Our target is an acyl carrier protein from Coriobacteriales, or possibly one domain of it. Proteins of this family carry growing acyl chains between enzymes.

Here is the target sequence: MERSEIFAKVAEAIKETMGDDSLEISESSTLKDLGADSFDQLEIMVALEEAFDITLEDAAEDMSSVETVGQTVDIVSSQL

The site is mostly helical. The target's Phe39, Leu42, Met45 and Val46 form a hydrophobic patch, bordered by the acids Asp37, Asp40, Glu43, Glu49, Glu50, Glu57 and Asp58, and by Ser38, Ser64 and Ser65.

We start from this helical minibinder of 67 residues: SRERERRERRRRRILALFDRKFGGEAVPPAERFLDDPTAETLAELVDVVRQESEKRARYVRRVLRSA

The predicted pose of the binder on its target:
């Protein structure tokens, strides 16, 4: 799966979780700046696991230190 | 209000997520944590999640502790 495809799916999961289809999301965006709290972040992780049919527990420490959407995309890509 | 309705929908989604991913046994402690987020209610939730997966329990604790 190409990185741009992964990014699009990650961005959609974020928009769905936040309930805001109009969010502008780039690789440098942070979940915090997009308004995601800890519950939103947990929901996003599960949504990504389901969207990509992967398990993110092995990357969980890296996920908890992720600041940008681009870092999230990198972690998801590493589990494909 | 719209904000109250958004919080209720989010709460229901989170509880459905726990039921789907960790089973119905995780739902009551998840409810208690959402209602009263303390170290004790988090620990109860984490303990139930740990019965299914130690790695997933560590992740849940780490994410929700920072809330």
């Amino acid at each position: 799966m190409e990185r741009s495809e992964i990014f699009a799916k990650v961005a959609e999961a974020i928009k769905e979780t936040m309930g805001d289809d109009s969010l502008e999301i780039s690789e440098s965006s942070t979940l915090k700046d997009l308004g995601a709290d800890s519950f939103d972040q947990l929901e996003i992780m599960v949504a990504l696991e389901e969207a990509f049919d992967i398990t993110l527990e092995d990357a969980a420490e890296d996920m908890s230190s992720v600041e940008t959407v681009g870092q999230t995309v990198d972690i998801v890509s590493s589990q494909l | 209000s719209r904000e109250r309705e958004r919080r209720e929908r989010r709460r229901r989604r989170i509880l459905a997520l726990f039921d789907r991913k960790f089973g119905g046994e995780a739902v009551p402690p998840a409810e208690r944590f959402l209602d009263d987020p303390t170290a004790e209610t988090l620990a109860e939730l984490v303990d139930v999640v740990r019965q299914e997966s130690e790695k997933r329990a560590r992740y849940v604790r780490r994410v929700l502790r920072s809330a």

Its first helix offers basic and hydrophobic side chains, its second touches the target's Phe39, and its fourth reaches from the target's Glu57 to Ser38. Nothing here is measured: every structure and outcome is a computed prediction. Each variant is built on the best design so far, the current lead, and compared with it.

We begin with R62N and V63I, in the binder's fourth helix. Arg62 forms a salt bridge with the target's Glu61 and rests on its Ser64, while Val63 lies against the target's Ser38 and hydrogen-bonds to it through the backbone. Against the target, this form is predicted to perform on a par with the starting design. Asn62 only grazes Ser64, and Ile63 keeps the backbone bond while leaning on the target's Leu42. The Glu61 bridge may be dispensable, or the replacements may offset each other. We keep the starting design.

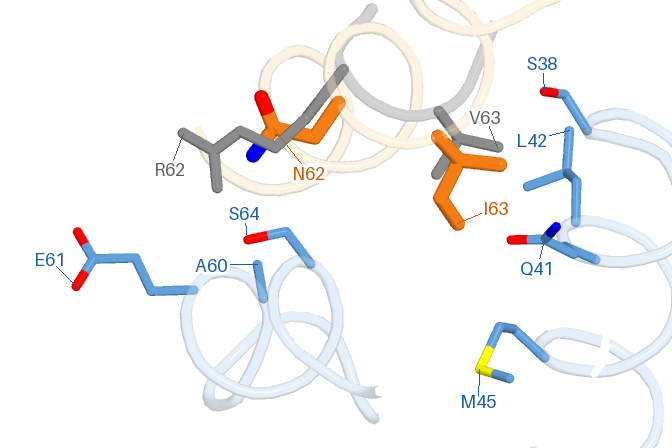
R62N and V63I, with old side chains in gray, new ones in orange, and target residues including Ser38, Leu42, Glu61 and Ser64 in blue. Throughout, dashed lines are the polar contacts of just the one model drawn; a bond that most other predictions lack is treated as absent in the text.

In the same helix, R56M replaces an arginine that pairs with the target's Glu49 and Glu57. With R56M installed, the design is expected to prove a far superior binder. Met56 gives up those salt bridges, stays against Glu57 and reaches the target's Met45. A flexible, nonpolar side chain probably suits this edge of the hydrophobic patch better than a charge does. This becomes the current lead.

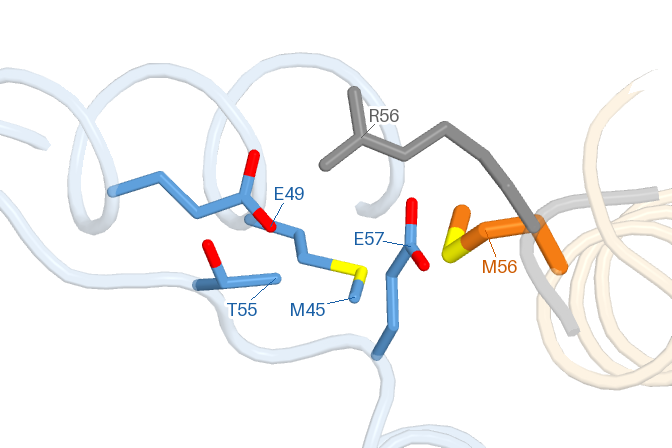
R56M, shown with the target's Met45, Glu49 and Glu57.

Now take F18I with A67Q. Phe18, in the binder's first helix, rests on the target's Leu42, and Ala67, at the binder's tip, has no lasting contact in the current lead. The model suggests that the pair leaves affinity higher than before. Gln67 hydrogen-bonds to the target's Ser38 and lies against Ser38 and Phe39. Ile18 hardly reaches Leu42, but the binder's Phe22 now settles there. Either the glutamine's reach or the repacking could be responsible, and we carry both replacements forward.

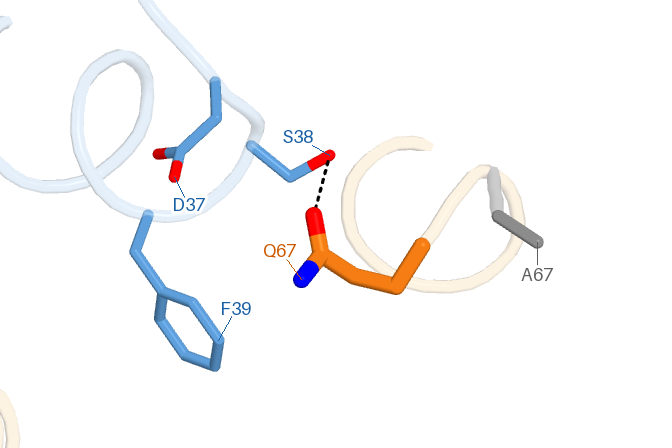
A67Q, shown with the target's Asp37, Ser38 and Phe39.

Consider R10K, in the first helix, where the binder's arginine bridges to the target's Asp37 and Asp40. In the prediction, it improves binding. Lys10 pairs with the same aspartates, so the contacts do not explain the gain. The lysine joins the current lead.

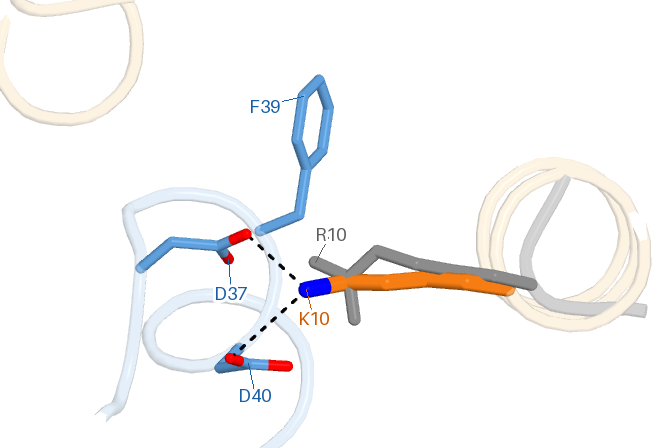
R10K, shown with the target's Asp37, Phe39 and Asp40.

K21W and Y59W put tryptophan into the first and fourth helices. The binder's Lys21 lies on the target's Val46 and pairs with its Glu49, while Tyr59 nestles among the target's Met45, Ala60, Met63 and Ser64. Should the binder carry both, its predicted affinity will fall sharply. The model can no longer place it reliably. The bulky rings may not fit, or the lost charge may matter, and we cannot separate these. The current lead stands.

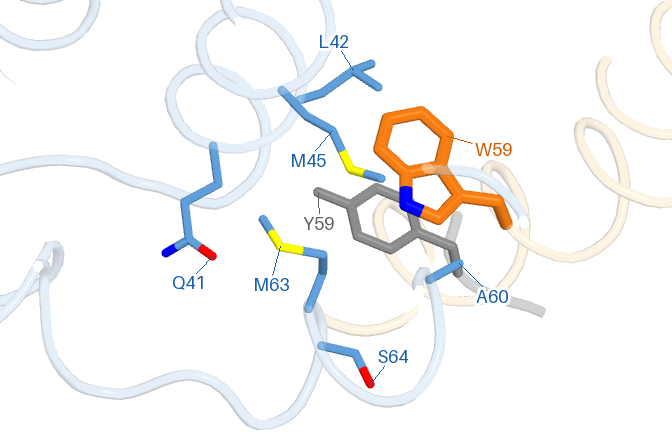
Y59W, shown with target residues including Met45, Ala60, Met63 and Ser64.

R62L changes a binder arginine that now simply rests on the target's Ser64. The computed verdict on R62L: unfavorable. Leu62 still touches Ser64, and the binder's Arg58 picks up a salt bridge to the target's Glu61. Plausibly, this polar stretch of the target prefers a polar neighbor, which would fit the tolerated asparagine earlier. We leave the leucine behind.

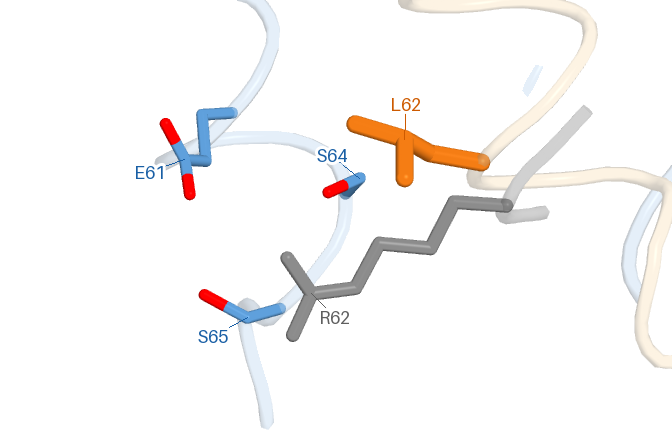
R62L, shown with the target's Glu61, Ser64 and Ser65.

Next come R20I and F33V. Arg20, in the binder's first helix, pairs with the target's Glu50, and Phe33, in the second, leans on the target's Phe39. Against the target, this form is predicted to perform far worse than the current lead. Ile20 finds no stable partner, Val33 still touches Phe39, and the binder's Gln67 loses a hydrogen bond to the target's Ser38. Both the missing salt bridge and the smaller hydrophobic surface could contribute. Neither replacement is kept.

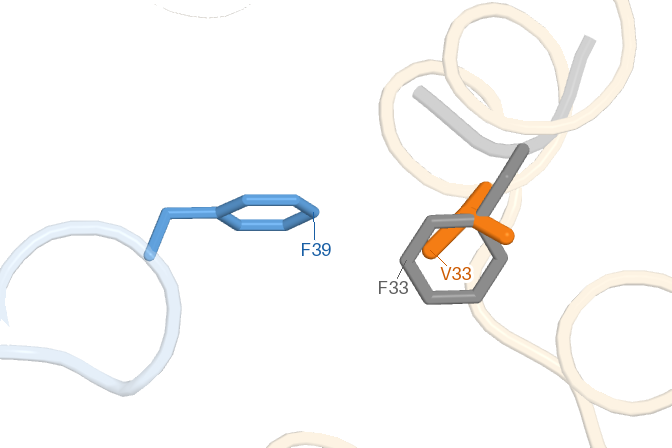
F33V, shown with the target's Phe39.

K10I and I18K exchange side chains within the binder's first helix. Lys10 bridges to the target's Asp37 and Asp40, and Ile18 brushes the target's Leu42. With these installed, the design is expected to prove a much inferior binder. No trustworthy arrangement of the complex emerges. The exchange removes a positive charge from beside acids and puts one near hydrophobic surface, and either could be costly. We stay with the current lead.

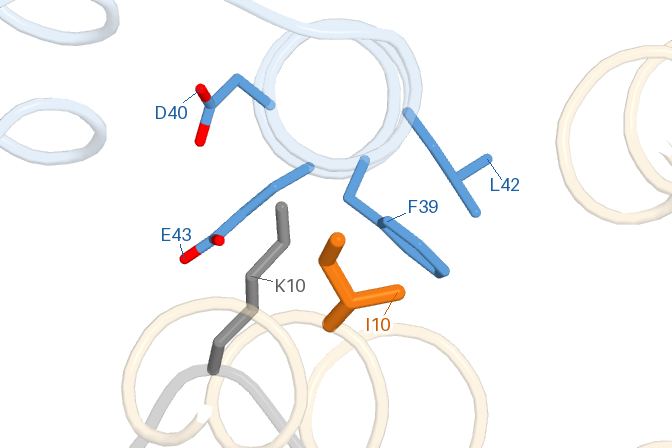
K10I, with the old binder laid onto the new pose, near the target's Phe39, Asp40, Leu42 and Glu43.

K10H changes only that binder lysine, the partner of the target's Asp37 and Asp40. The model suggests that it leaves affinity lower than before. His10 makes only glancing contact with the aspartates. Histidine is shorter and mostly uncharged at neutral pH, so this position seems to need both reach and positive charge. Lys10 stays.

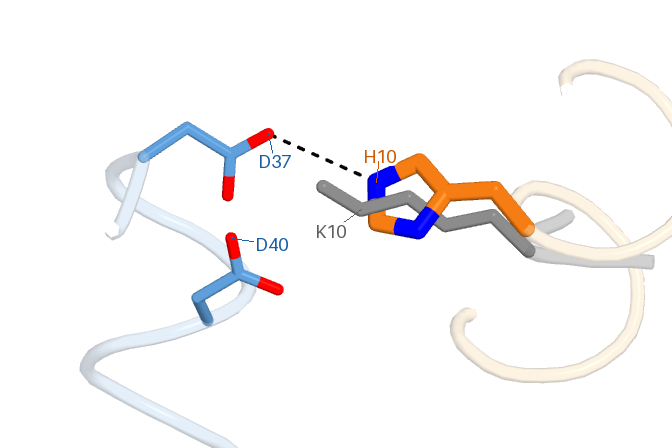
K10H, shown with the target's Asp37 and Asp40.

Consider R13N with K55N. Arg13, in the binder's first helix, pairs with the target's Glu43, while Lys55, in the fourth, lies along the target's Glu57 and bridges to its Asp58. Together they worsen predicted binding. Asn13 loses steady contact, and Asn55 hydrogen-bonds to the backbone of Glu57. The binder's Lys21 gains a salt bridge to Glu57, apparently too little to make up for the lost charge pairs. We keep neither asparagine.

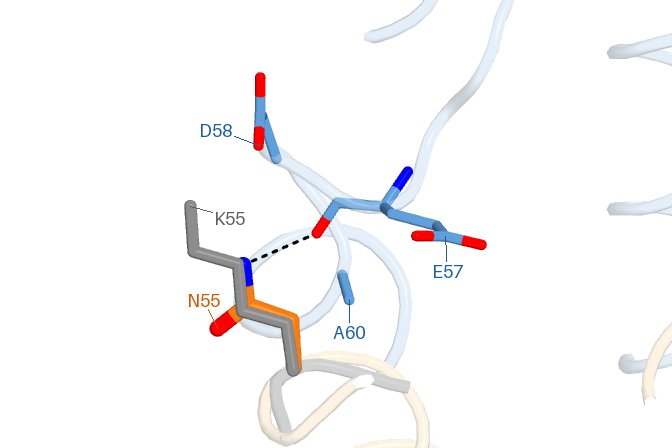
K55N, shown with the target's Glu57, Asp58 and Ala60.

Y59M and R62K both sit in the binder's fourth helix. Tyr59 contacts the target's Met45, Ala60, Met63 and Ser64, and Arg62 also touches that serine. Should the binder carry this pair, its modelled affinity will drop steeply. Met59 touches the target's Met45, Glu57 and Ala60, and Lys62 pairs with the target's Glu61. The binder's Leu17 and Phe22 come off the target's Leu42, while the binder's Val63 shifts onto it. Losing the tyrosine ring may rearrange the hydrophobic core of the interface, though this variant alone cannot assign the blame. The current lead is unchanged.

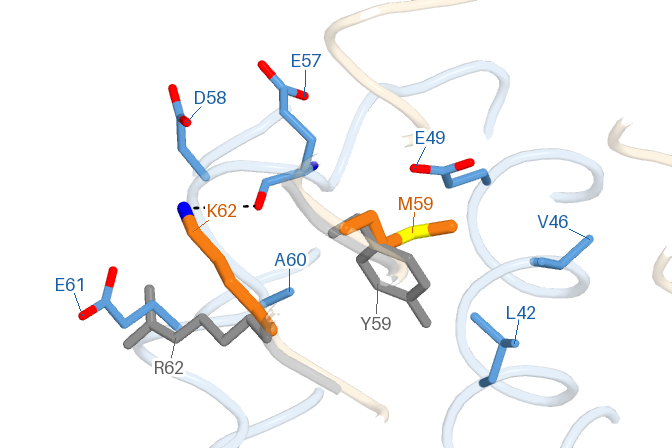
Y59M and R62K, with the old binder laid onto the new pose, near target residues including Leu42, Glu57, Ala60 and Glu61.

Now R62K comes with R20K. The binder's Arg62 rests on the target's Ser64, and its Arg20 pairs with the target's Glu50. The computed verdict on this pair: favorable. Lys20 preserves the salt bridge, while Lys62 stays on Ser64 and adds a hydrogen bond to the target's Ser65. That bond may help, although neither replacement is tested alone. Both enter the current lead, and the result points to Y59M as the likelier problem in the previous variant.

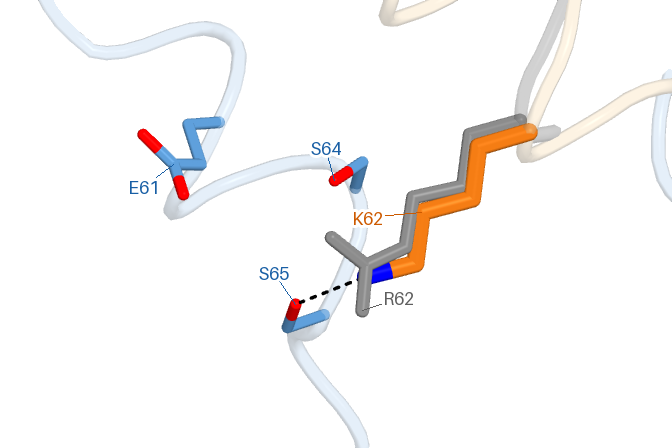
R62K, shown with the target's Glu61, Ser64 and Ser65.

We turn to F33H and R50A. The binder's Phe33 lies against the target's Phe39, whereas Arg50, in the binder's third helix, has no regular target contact. Against the target, this form is predicted to perform far worse than the current lead. Its placement becomes uncertain. A smaller, more polar ring may be a poor partner for Phe39, but losing Arg50 could also affect the binder's own structure. Both are set aside.

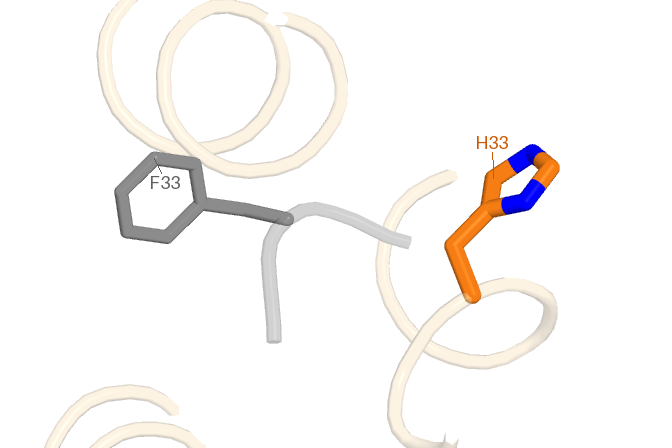
F33H, with the old binder laid onto the new pose and no target residue close enough to draw.

Another variant combines F33H with D36R, changing that same neighbor of the target's Phe39 along with a binder loop aspartate that has no steady hold on the target. With these installed, the design is expected to prove a far weaker binder. Again the model settles on no reliable pose. F33H is common to both variants and so is the natural suspect, although it is never isolated. The current lead remains.

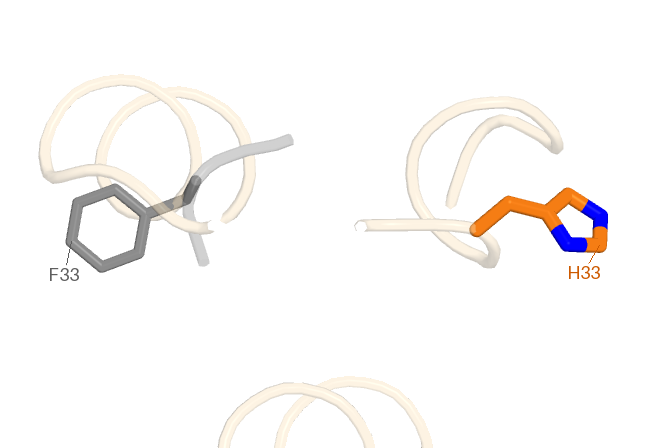
F33H in the variant with D36R, with the old binder laid onto the new pose and no target residue near enough to draw.

S53R replaces a binder loop serine that just brushes the target's Glu57. The model suggests that it leaves affinity far lower than before. There is no dependable pose, so contacts cannot tell us why. Perhaps the loop needs a small residue to keep its shape. Evidently, extra positive charge near an acidic target is no guarantee of a gain. We keep Ser53.

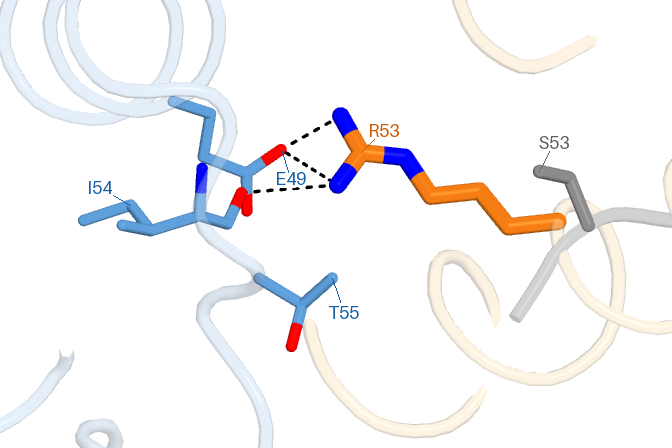
S53R, with the old binder laid onto the new pose, near the target's Glu49, Ile54 and Thr55.

Consider E5R with K55L. Glu5, in the binder's first helix, has no consistent target contact, while Lys55 lies along the target's Glu57 and pairs with its Asp58. The pair leaves predicted binding about where it was. Arg5 finds no partner either, and Leu55 keeps the contact with Glu57 without the salt bridge. Unless the effects cancel, that bridge is dispensable, which hints that R13N drives the earlier loss with the asparagines. Neither replacement is adopted.

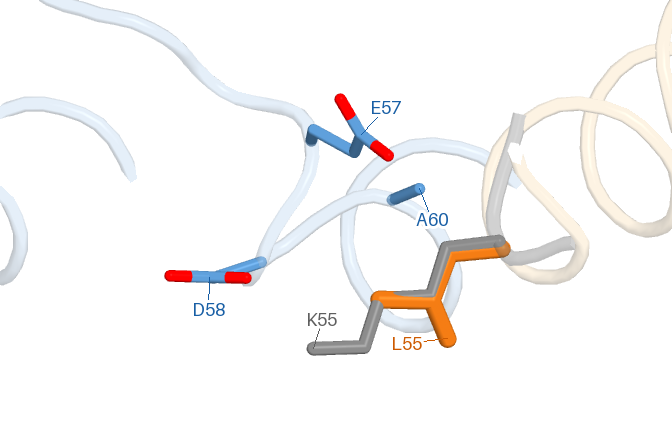
K55L, shown with the target's Glu57, Asp58 and Ala60.

The best design overall carries R10K, F18I, R20K, R56M, R62K and A67Q. It is predicted to bind far better than the start, with a confidently modelled interface.

Here is its sequence: SRERERRERKRRRILALIDKKFGGEAVPPAERFLDDPTAETLAELVDVVRQESEKMARYVRKVLRSQ

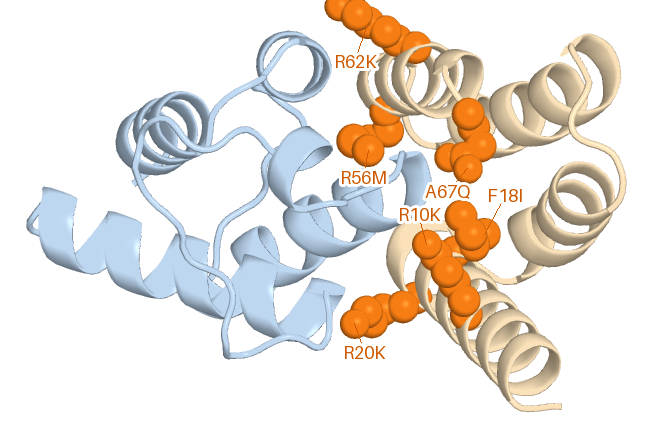
The whole final complex, with the target in pale blue, the binder in pale orange, and side chains that differ from the start as orange spheres.

So what does this target want? The predictions favor a hydrophobic center. The binder's Ile14, Phe33, Leu34 and Leu64 gather around the target's Phe39, the binder's Leu17 and Phe22 cover the target's Leu42, and the binder's Met56 and Tyr59 meet the target's Met45. Methionine in place of arginine at 56 is the clearest single gain.

Around that center, they favor long, positive side chains facing the target's acids, with lysine at binder position 10 and basic residues retained at 13, 20 and 21. Polar side chains suit the target's serines, as with the binder's Lys62 and Gln67, though each arrives with a second replacement.

They argue against histidine at binder position 10, leucine at 62 and arginine at 53. On the less direct evidence of paired replacements, they also favor keeping charge out of position 18 and leaving the binder's Phe33 and Tyr59 as they are.